Mutations in a nanobody designed against a Brucella helix-turn-helix protein

The starting design is a 124-residue nanobody that rests its CDR1 and CDR3 loops against a helix-turn-helix domain protein from Brucella thiophenivorans. None of these binders has been made or assayed, and all structures and binding effects are predictions. Residues are numbered sequentially along each chain, without an antibody numbering scheme.

Target: MLILLTSCINGSKQSFGKNLAINPKMRHRILAYIDDNLTDPQLKPRSIQQHFNVSRSHLYRSFEPDGGVAKVIRDKRLRLAYRLLIETQGKQPSLKEITYHCGFPDASQFTKTFKKHYGITPKNARETRG

Starting design: QVQLVESGGGLVQAGGSLRLSCAASRRSSVIKAFAWFRQAPGKEREFVAKIALSSGSTTYGDSVKGRFTISRDNAEYLVYLQMDSLKPEDTAVYYCAADLVAGPGTEPRRFYYWGQGTQVTVSS

Backbone model:
């Protein structure tokens, strides 16, 4: 991004810097907010837009390299769920408990999403670590 | 599984002080905050105080603000609740709880690990 500012001196070329400007401070604030509220089932792209008073387009552009902010939330919830599954010895939390406390809408969605991400079911991941 | 164990409860006269402790049975990379809740007979659990482990940021319930202090020992997963200027209305079972995120939310649903509680009784 460093040098292309010279190509935007005139109107459309001047917008080159604006089009490529990602607000690192705003992105950082959104990521911190996601981390602070990760387990809240109401944490969604729309709730982020409302909290930060940012447009849908701005939120999309801020997280386009990540595949979208919804994917960021889902992947972080899956990582948390994985850590809960493998840290348990003896009495283990139910998959329903993990689903609930990680902020997933239901156990079927959790299992499907987990398997897509890790290649194995939550049950199998627990059994190999148990 | 992480277990939370409270201690330090007891009987104290109004105006007195108590210090509660909460110990986690082992370190856990998923715990991001600790909190205290209390429950008097016939009442719902009430939020008392929360401390975020990374920032040390604290939040207090309105009924205890200025009288209670939550603190922690960073190296040991030990959490304390200093209770000063105690009132009969503070009589309750006090629970330690752990949150998997550090944000300001205080609803009981949010907390994953819970202790069994310690009784605090404040006599007039």
């Amino acid at each position: 991004m460093l040098i292309l500012l010279t190509s935007c001196i005139n109107g459309s070329k001047q917008s080159f810097g604006k089009n490529l400007a990602i607000n690192p401070k705003m992105r950082h604030r959104i990521l911190a907010y996601i981390d602070d509220n990760l387990t809240d089932p109401q944490l969604k792209p729309r709730s982020i837009q409302q909290h930060f008073n940012v447009s849908r387009s701005h939120l999309y552009r801020s997280f386009e390299p990540d595949g979208g902010v919804a994917k960021v939330i889902r992947d972080k919830r899956l990582r948390l769920a994985y850590r809960l599954l493998i840290e348990t010895q003896g009495k283990q939390p139910s998959l329903k408990e993990i689903t609930y406390h990680c902020g997933f809408p239901d156990a079927s969605q959790f299992t499907k999403t987990f398997k897509k991400h890790y290649g194995i079911t939550p049950k199998n991941a627990r059994e190999t670590r148990g | 599984q992480v277990q939370l164990v409270e201690s330090g409860g007891g009987l104290v006269q109004a105006g007195g002080s108590l210090r509660l402790s909460c110990a986690a049975s082992r370190r856990s990379s998923v715990i991001k905050a600790f909190a205290w809740f209390r429950q008097a007979p016939g009442k719902e659990r009430e939020f008392v105080a929360k401390i975020a482990l990374s920032s040390g940021s604290t939040t207090y319930g309105d009924s205890v603000k200025g009288r209670f202090t939550i603190s922690r020992d960073n190296a040991e997963y030990l959490v304390y609740l200093q209770m000063d200027s105690l009132k009969p209305e503070d009589t309750a079972v006090y629970y330690c709880a752990a949150d998997l995120v550090a944000g300001p939310g205080t609803e009981p649903r949010r907390f994953y690990y819970w202790g069994q509680g310690t009784q605090v009784t404040v006599s007039s």

In CDR1, binder Ser28 and Ser29 hydrogen-bond to target Glu87 and Arg83, respectively, while Val30 lies against target Leu80, Arg83 and Leu84. CDR3 reaches both these leucines and two further patches of the target, around Asp36 and around Tyr100 and His101. Each candidate is built from and compared with the reference, the best design up to that point. Mutations always belong to the binder, and the residues they contact belong to the target.

Ser54Arg replaces a CDR2 serine that has no persistent contact with the target. The change seems to do nothing for predicted binding, and the reference stays. The arginine finds no partner either, presumably because this pose holds it too far away.

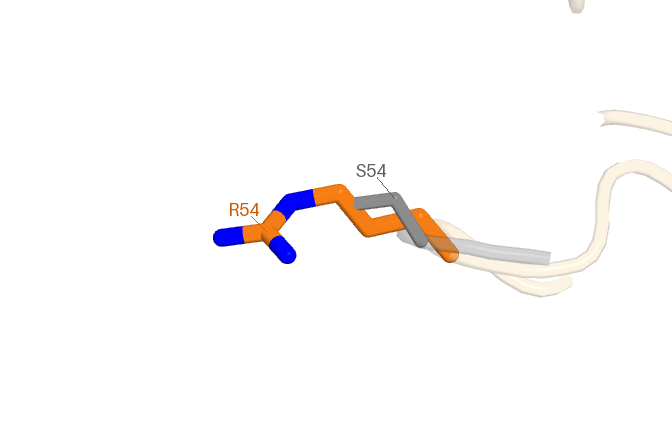
Ser54Arg, with no target residue near enough to draw; close-ups show the old side chain in gray, the new one in orange and target residues in blue. These views use one predicted model apiece and draw its polar contacts as dashes; some don't hold up in repeat predictions, and the text doesn't count them.

Val30Glu/Val101Asn/Arg109Ser/Arg110Asn alters the valine on the Leu80 patch, a valine against Asp36 and Leu38, an arginine touching Pro41 and bonded to Tyr100, and an arginine bonded to the Asp36 backbone. Once these mutations are made, the binder is predicted to grip far more loosely than the reference. No reliable pose emerges. Placing a charge against leucines and removing both arginines are plausible costs, but they cannot be separated.

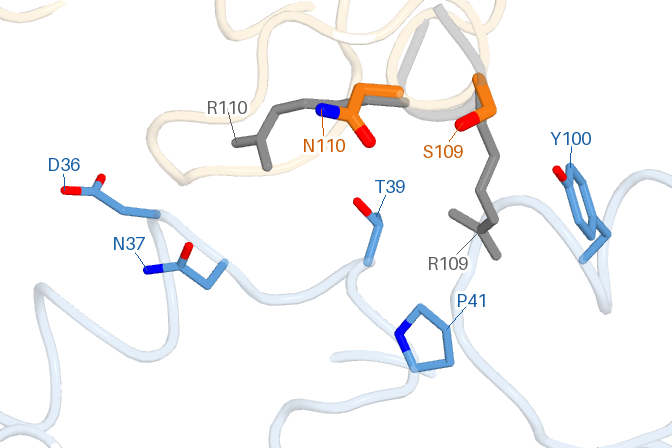
Arg109Ser/Arg110Asn overlaid on the reference pose, with target Asp36, Pro41 and Tyr100.

Leu53Ile/Ala102Ser/Arg110Asn/Tyr112Phe changes a leucine with no steady contact, an alanine grazing Asp36, the arginine bonded to that residue's backbone, and a tyrosine against Leu84 and His101. In the model, this candidate binds worse. Ile53 and Ser102 behave like their predecessors and Phe112 adds Pro93, but Asn110 loses hold of the target. The Ser29 side-chain bond to Arg83 and the Arg109 contact with Pro41 also disappear, and these losses may outweigh the extra packing.

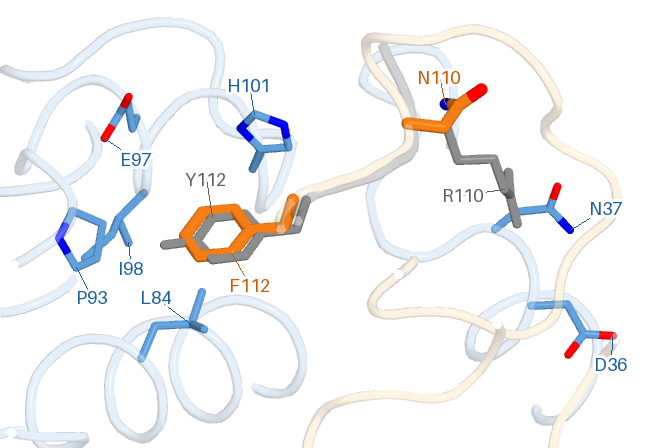
Tyr112Phe and Arg110Asn, with target Asp36, Leu84, Pro93 and His101.

Gly103Glu replaces a glycine whose backbone hydrogen-bonds to that of Asp36. The mutation is predicted to be strongly unfavorable for binding, and the complex cannot be placed with confidence. Glutamate probably crowds this close approach and brings negative charge toward Asp36 and Asp40.

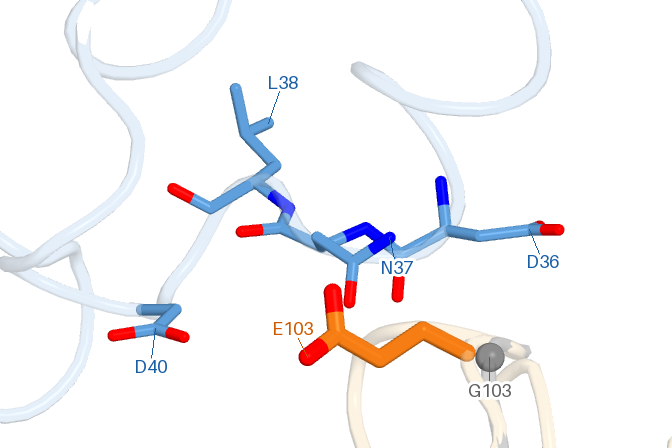
Gly103Glu overlaid on the reference pose, with target Asp36, Asn37, Leu38 and Asp40.

Val101Thr/Ala102Ser/Arg109Glu/Tyr112Phe alters the two residues beside Asp36, the arginine on Tyr100 and the tyrosine on Leu84 and His101. One would expect this candidate to bind more weakly than the reference. Thr101 bonds to the Asp36 backbone and touches Thr39, Ser102 brushes Asp35 and Asp36, and Phe112 again reaches Pro93. Glu109, however, only grazes His101, so losing the Tyr100 interaction is a likely, though not isolated, cause.

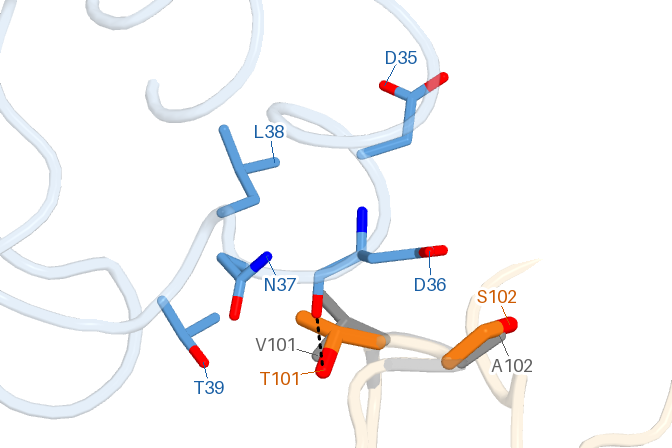
Val101Thr/Ala102Ser, with target residues Asp35 through Thr39.

Ser29Gln/Leu100Trp/Val101Phe/Arg109Ile replaces the residues that contact Arg83, the two leucines, Asp36 and Tyr100, respectively. The changes seem to hurt predicted binding badly, leaving no dependable pose. Adjacent large rings may not fit where leucine and valine sit, and isoleucine cannot supply the arginine's side-chain hydrogen bonds.

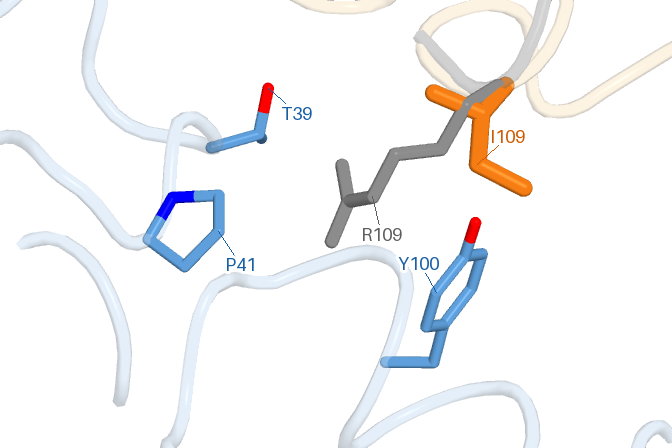
Arg109Ile overlaid on the reference pose, with target Thr39, Pro41 and Tyr100.

Val101Asn alone changes the valine against Asp36 and Leu38. With this mutation, the binder is predicted to grip more tightly, and it becomes the reference. Asn101 hydrogen-bonds to Thr39, suggesting that an amide suits this largely polar loop. The pose also shifts: binder Gln1 meets Glu87 and Gln89, and Lys32 meets Asp36, while Leu100 eases off Leu84, Gly103 loses its backbone bond and Arg109 leaves Pro41. The benefit may lie partly in this repositioning, and its absence from the earlier combination containing Asn101 shows how companion mutations can mask a gain.

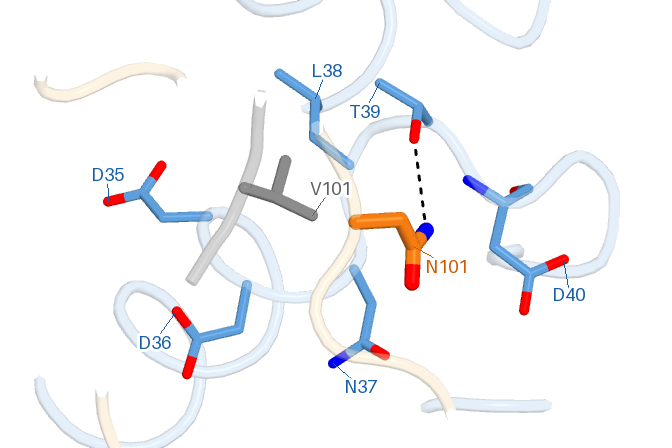
Val101Asn, with target residues Asp35 through Asp40.

Val30Asp/Leu100Thr/Arg109Asp/Tyr113His alters a valine on Leu80 and Arg83, a leucine now only skimming Thr39, Leu80, Leu84 and His101, the arginine on Tyr100, and a tyrosine bonded to Glu87. This candidate is modelled as binding much worse, with no credible pose. Aspartate is probably a poor substitute for either packing side chain, although any of the mutations could contribute.

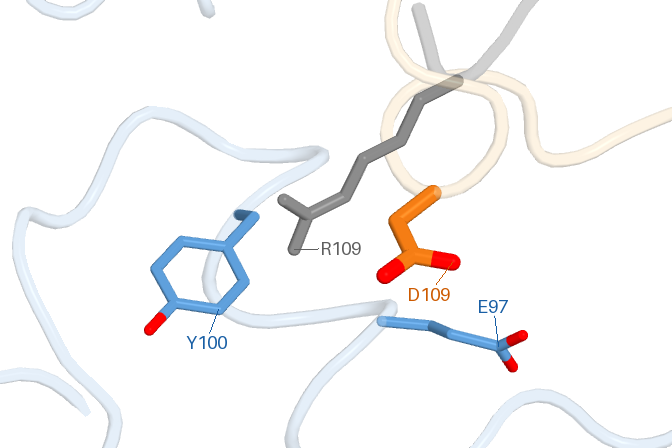
Arg109Asp, with target Glu97 and Tyr100.

Leu100Thr changes only that lightly touching leucine. It is predicted to be strongly unfavorable. Thr100 packs against Leu80 and bonds to His101, and the pose moves again. Asn101 gains bonds to the Leu38 and Thr39 backbones, Gln1 trades its packing for a backbone bond to Gln89, and Lys32 leaves Asp36. These contacts do not explain the large loss, though they show that added hydrogen bonds need not improve a design.

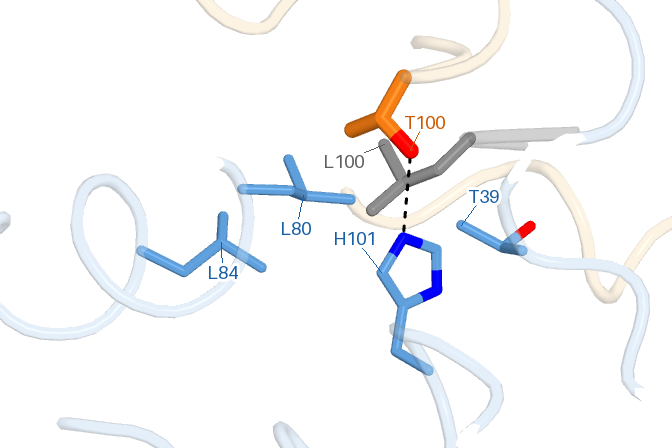
Leu100Thr, with target Thr39, Leu80, Leu84 and His101.

Ser29Asp/Ser54Arg/Pro104Phe/Phe111Tyr replaces a serine bonded to Arg83, a serine that now bonds to Asp36, a proline without steady contact and a phenylalanine grazing His101. This candidate is expected to bind more tightly and is adopted as the reference. Asp29 forms a salt bridge with Arg83, while Arg54 forms one with Asp36 and packs against Ala32. Phe104 and Tyr111 add no contacts, and Val30 slips off Arg83. Charge pairing is the likeliest source of the gain, though no mutation is isolated here. Ser54Arg, neutral earlier, probably finds a partner because the shifted pose brings CDR2 within reach.

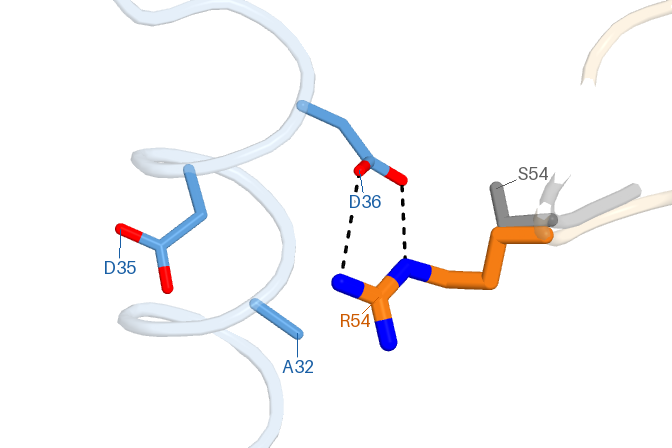
Ser54Arg, with target Ala32, Asp35 and Asp36.

Leu53Ile/Asp99Gly/Glu107Asn changes residues that all lack lasting target contact. The changes seem to help predicted binding, and this candidate becomes the reference. The new residues make no steady contacts either, although Val30 returns to Arg83. The effect is presumably indirect, perhaps through loop shape or the removal of negative charge from a loop that faces acidic target residues.

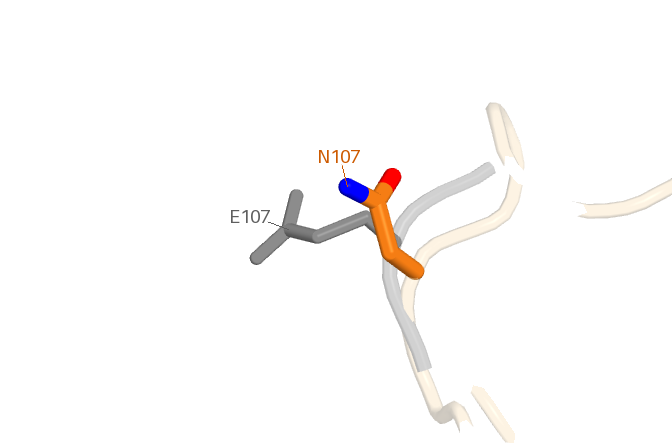
Glu107Asn, with no target residue close enough to draw.

Tyr113Arg replaces the tyrosine that both packs against Glu87 and hydrogen-bonds to it. Once it is made, the binder is predicted to grip more loosely than the reference. Arg113 does form a salt bridge with Glu87, but a flexible charge pair apparently does not replace the ring's combination of packing and bonding.

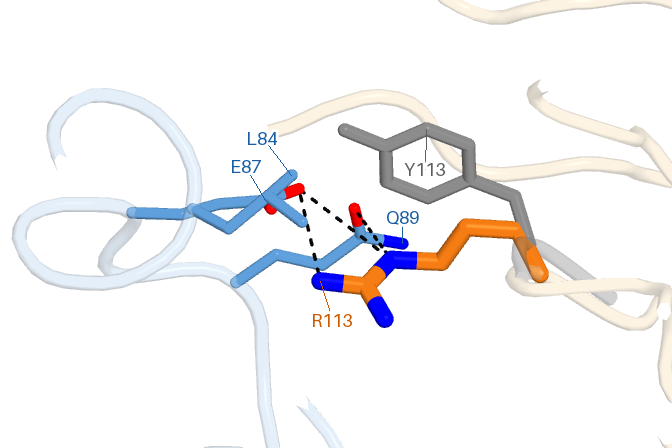
Tyr113Arg, with target Leu84, Glu87 and Gln89.

Arg110Leu changes an arginine that now merely brushes Tyr100 and His101. The model has this candidate binding far worse. Leu110 still grazes Tyr100, and so small a contact change does not account for the drop. The arginine may contribute through its charge or by supporting the loop.

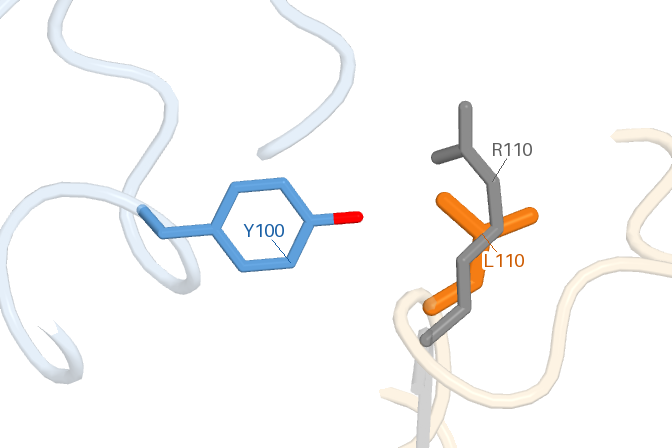
Arg110Leu, with target Tyr100.

Asp29Asn/Leu100Phe/Arg110Phe/Tyr111Lys alters the aspartate paired with Arg83, the leucine skimming the Leu80 patch, and two residues grazing His101. The combination is predicted to be strongly unfavorable and yields no trustworthy pose. It neutralizes a salt-bridge partner and disturbs positions 100 and 110, each already sensitive to a single mutation, so several causes are possible.

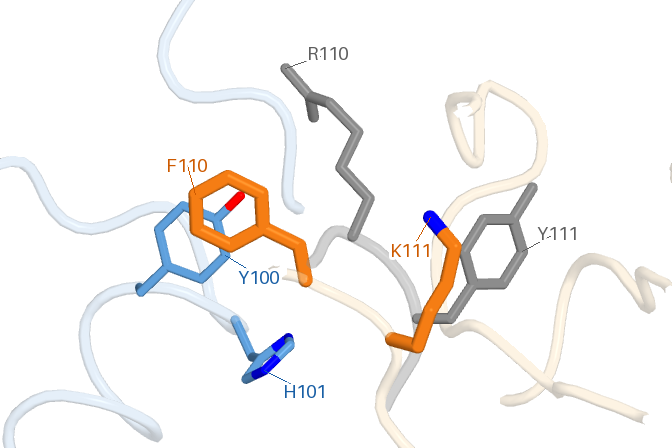
Arg110Phe/Tyr111Lys overlaid on the reference pose, with target Tyr100 and His101.

Val30Ile/Arg54Leu/Tyr113Trp changes the valine on Leu80 and Arg83, the arginine paired with Asp36 and the tyrosine on Glu87. One would expect much weaker binding than with the reference. Ile30 keeps only Leu80, Leu54 hardly reaches Asp36, Trp113 has no steady contact, and Gln1 leaves Gln89. Leu100 settles more closely against Leu80 and His101, but this apparently cannot offset the lost polar interactions.

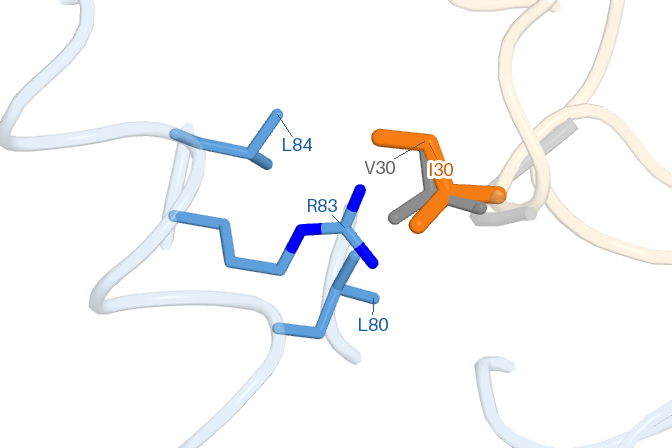
Val30Ile, with target Leu80, Arg83 and Leu84.

The best design overall carries Ser29Asp/Leu53Ile/Ser54Arg/Asp99Gly/Val101Asn/Pro104Phe/Glu107Asn/Phe111Tyr. It is predicted to bind far better than the starting design, with a confidently modelled interface.

Final design: QVQLVESGGGLVQAGGSLRLSCAASRRSDVIKAFAWFRQAPGKEREFVAKIAIRSGSTTYGDSVKGRFTISRDNAEYLVYLQMDSLKPEDTAVYYCAAGLNAGFGTNPRRYYYWGQGTQVTVSS

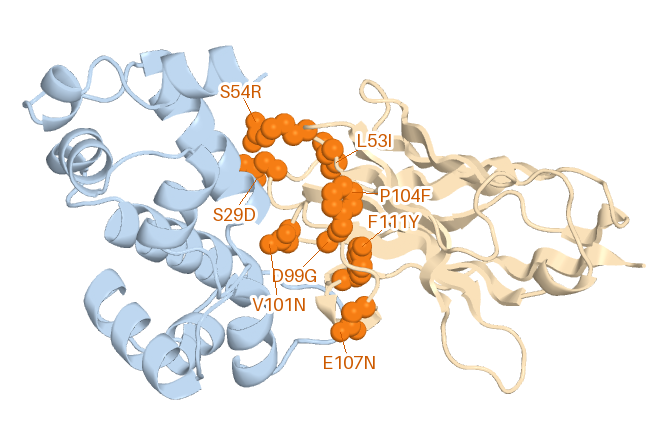
The final complex, with the target in pale blue, the binder in pale orange and side chains that differ from the start as orange spheres.

Against this target, the predictions favor complementary charges on separate patches, with binder Asp29 facing target Arg83 and binder Arg54 facing target Asp36. They favor an amide at binder position 101 to bond with Thr39, beside Ala102, whose backbone bonds to Asp36. The remaining interface uses a compact hydrophobic Val30 on Leu80, the long Arg109 side chain along Tyr100, an aromatic ring at 112 against Leu84, Pro93 and His101, and a tyrosine at 113 on Glu87, with Gln1 resting on Gln89. Binder Leu100 and Arg110 are best retained despite their light contacts. The predictions disfavor arginine at 113 and, in the starting pose, glutamate at 103. On the weaker evidence of combined mutations, they also argue against acidic side chains at 30 or 109 and large rings at 100.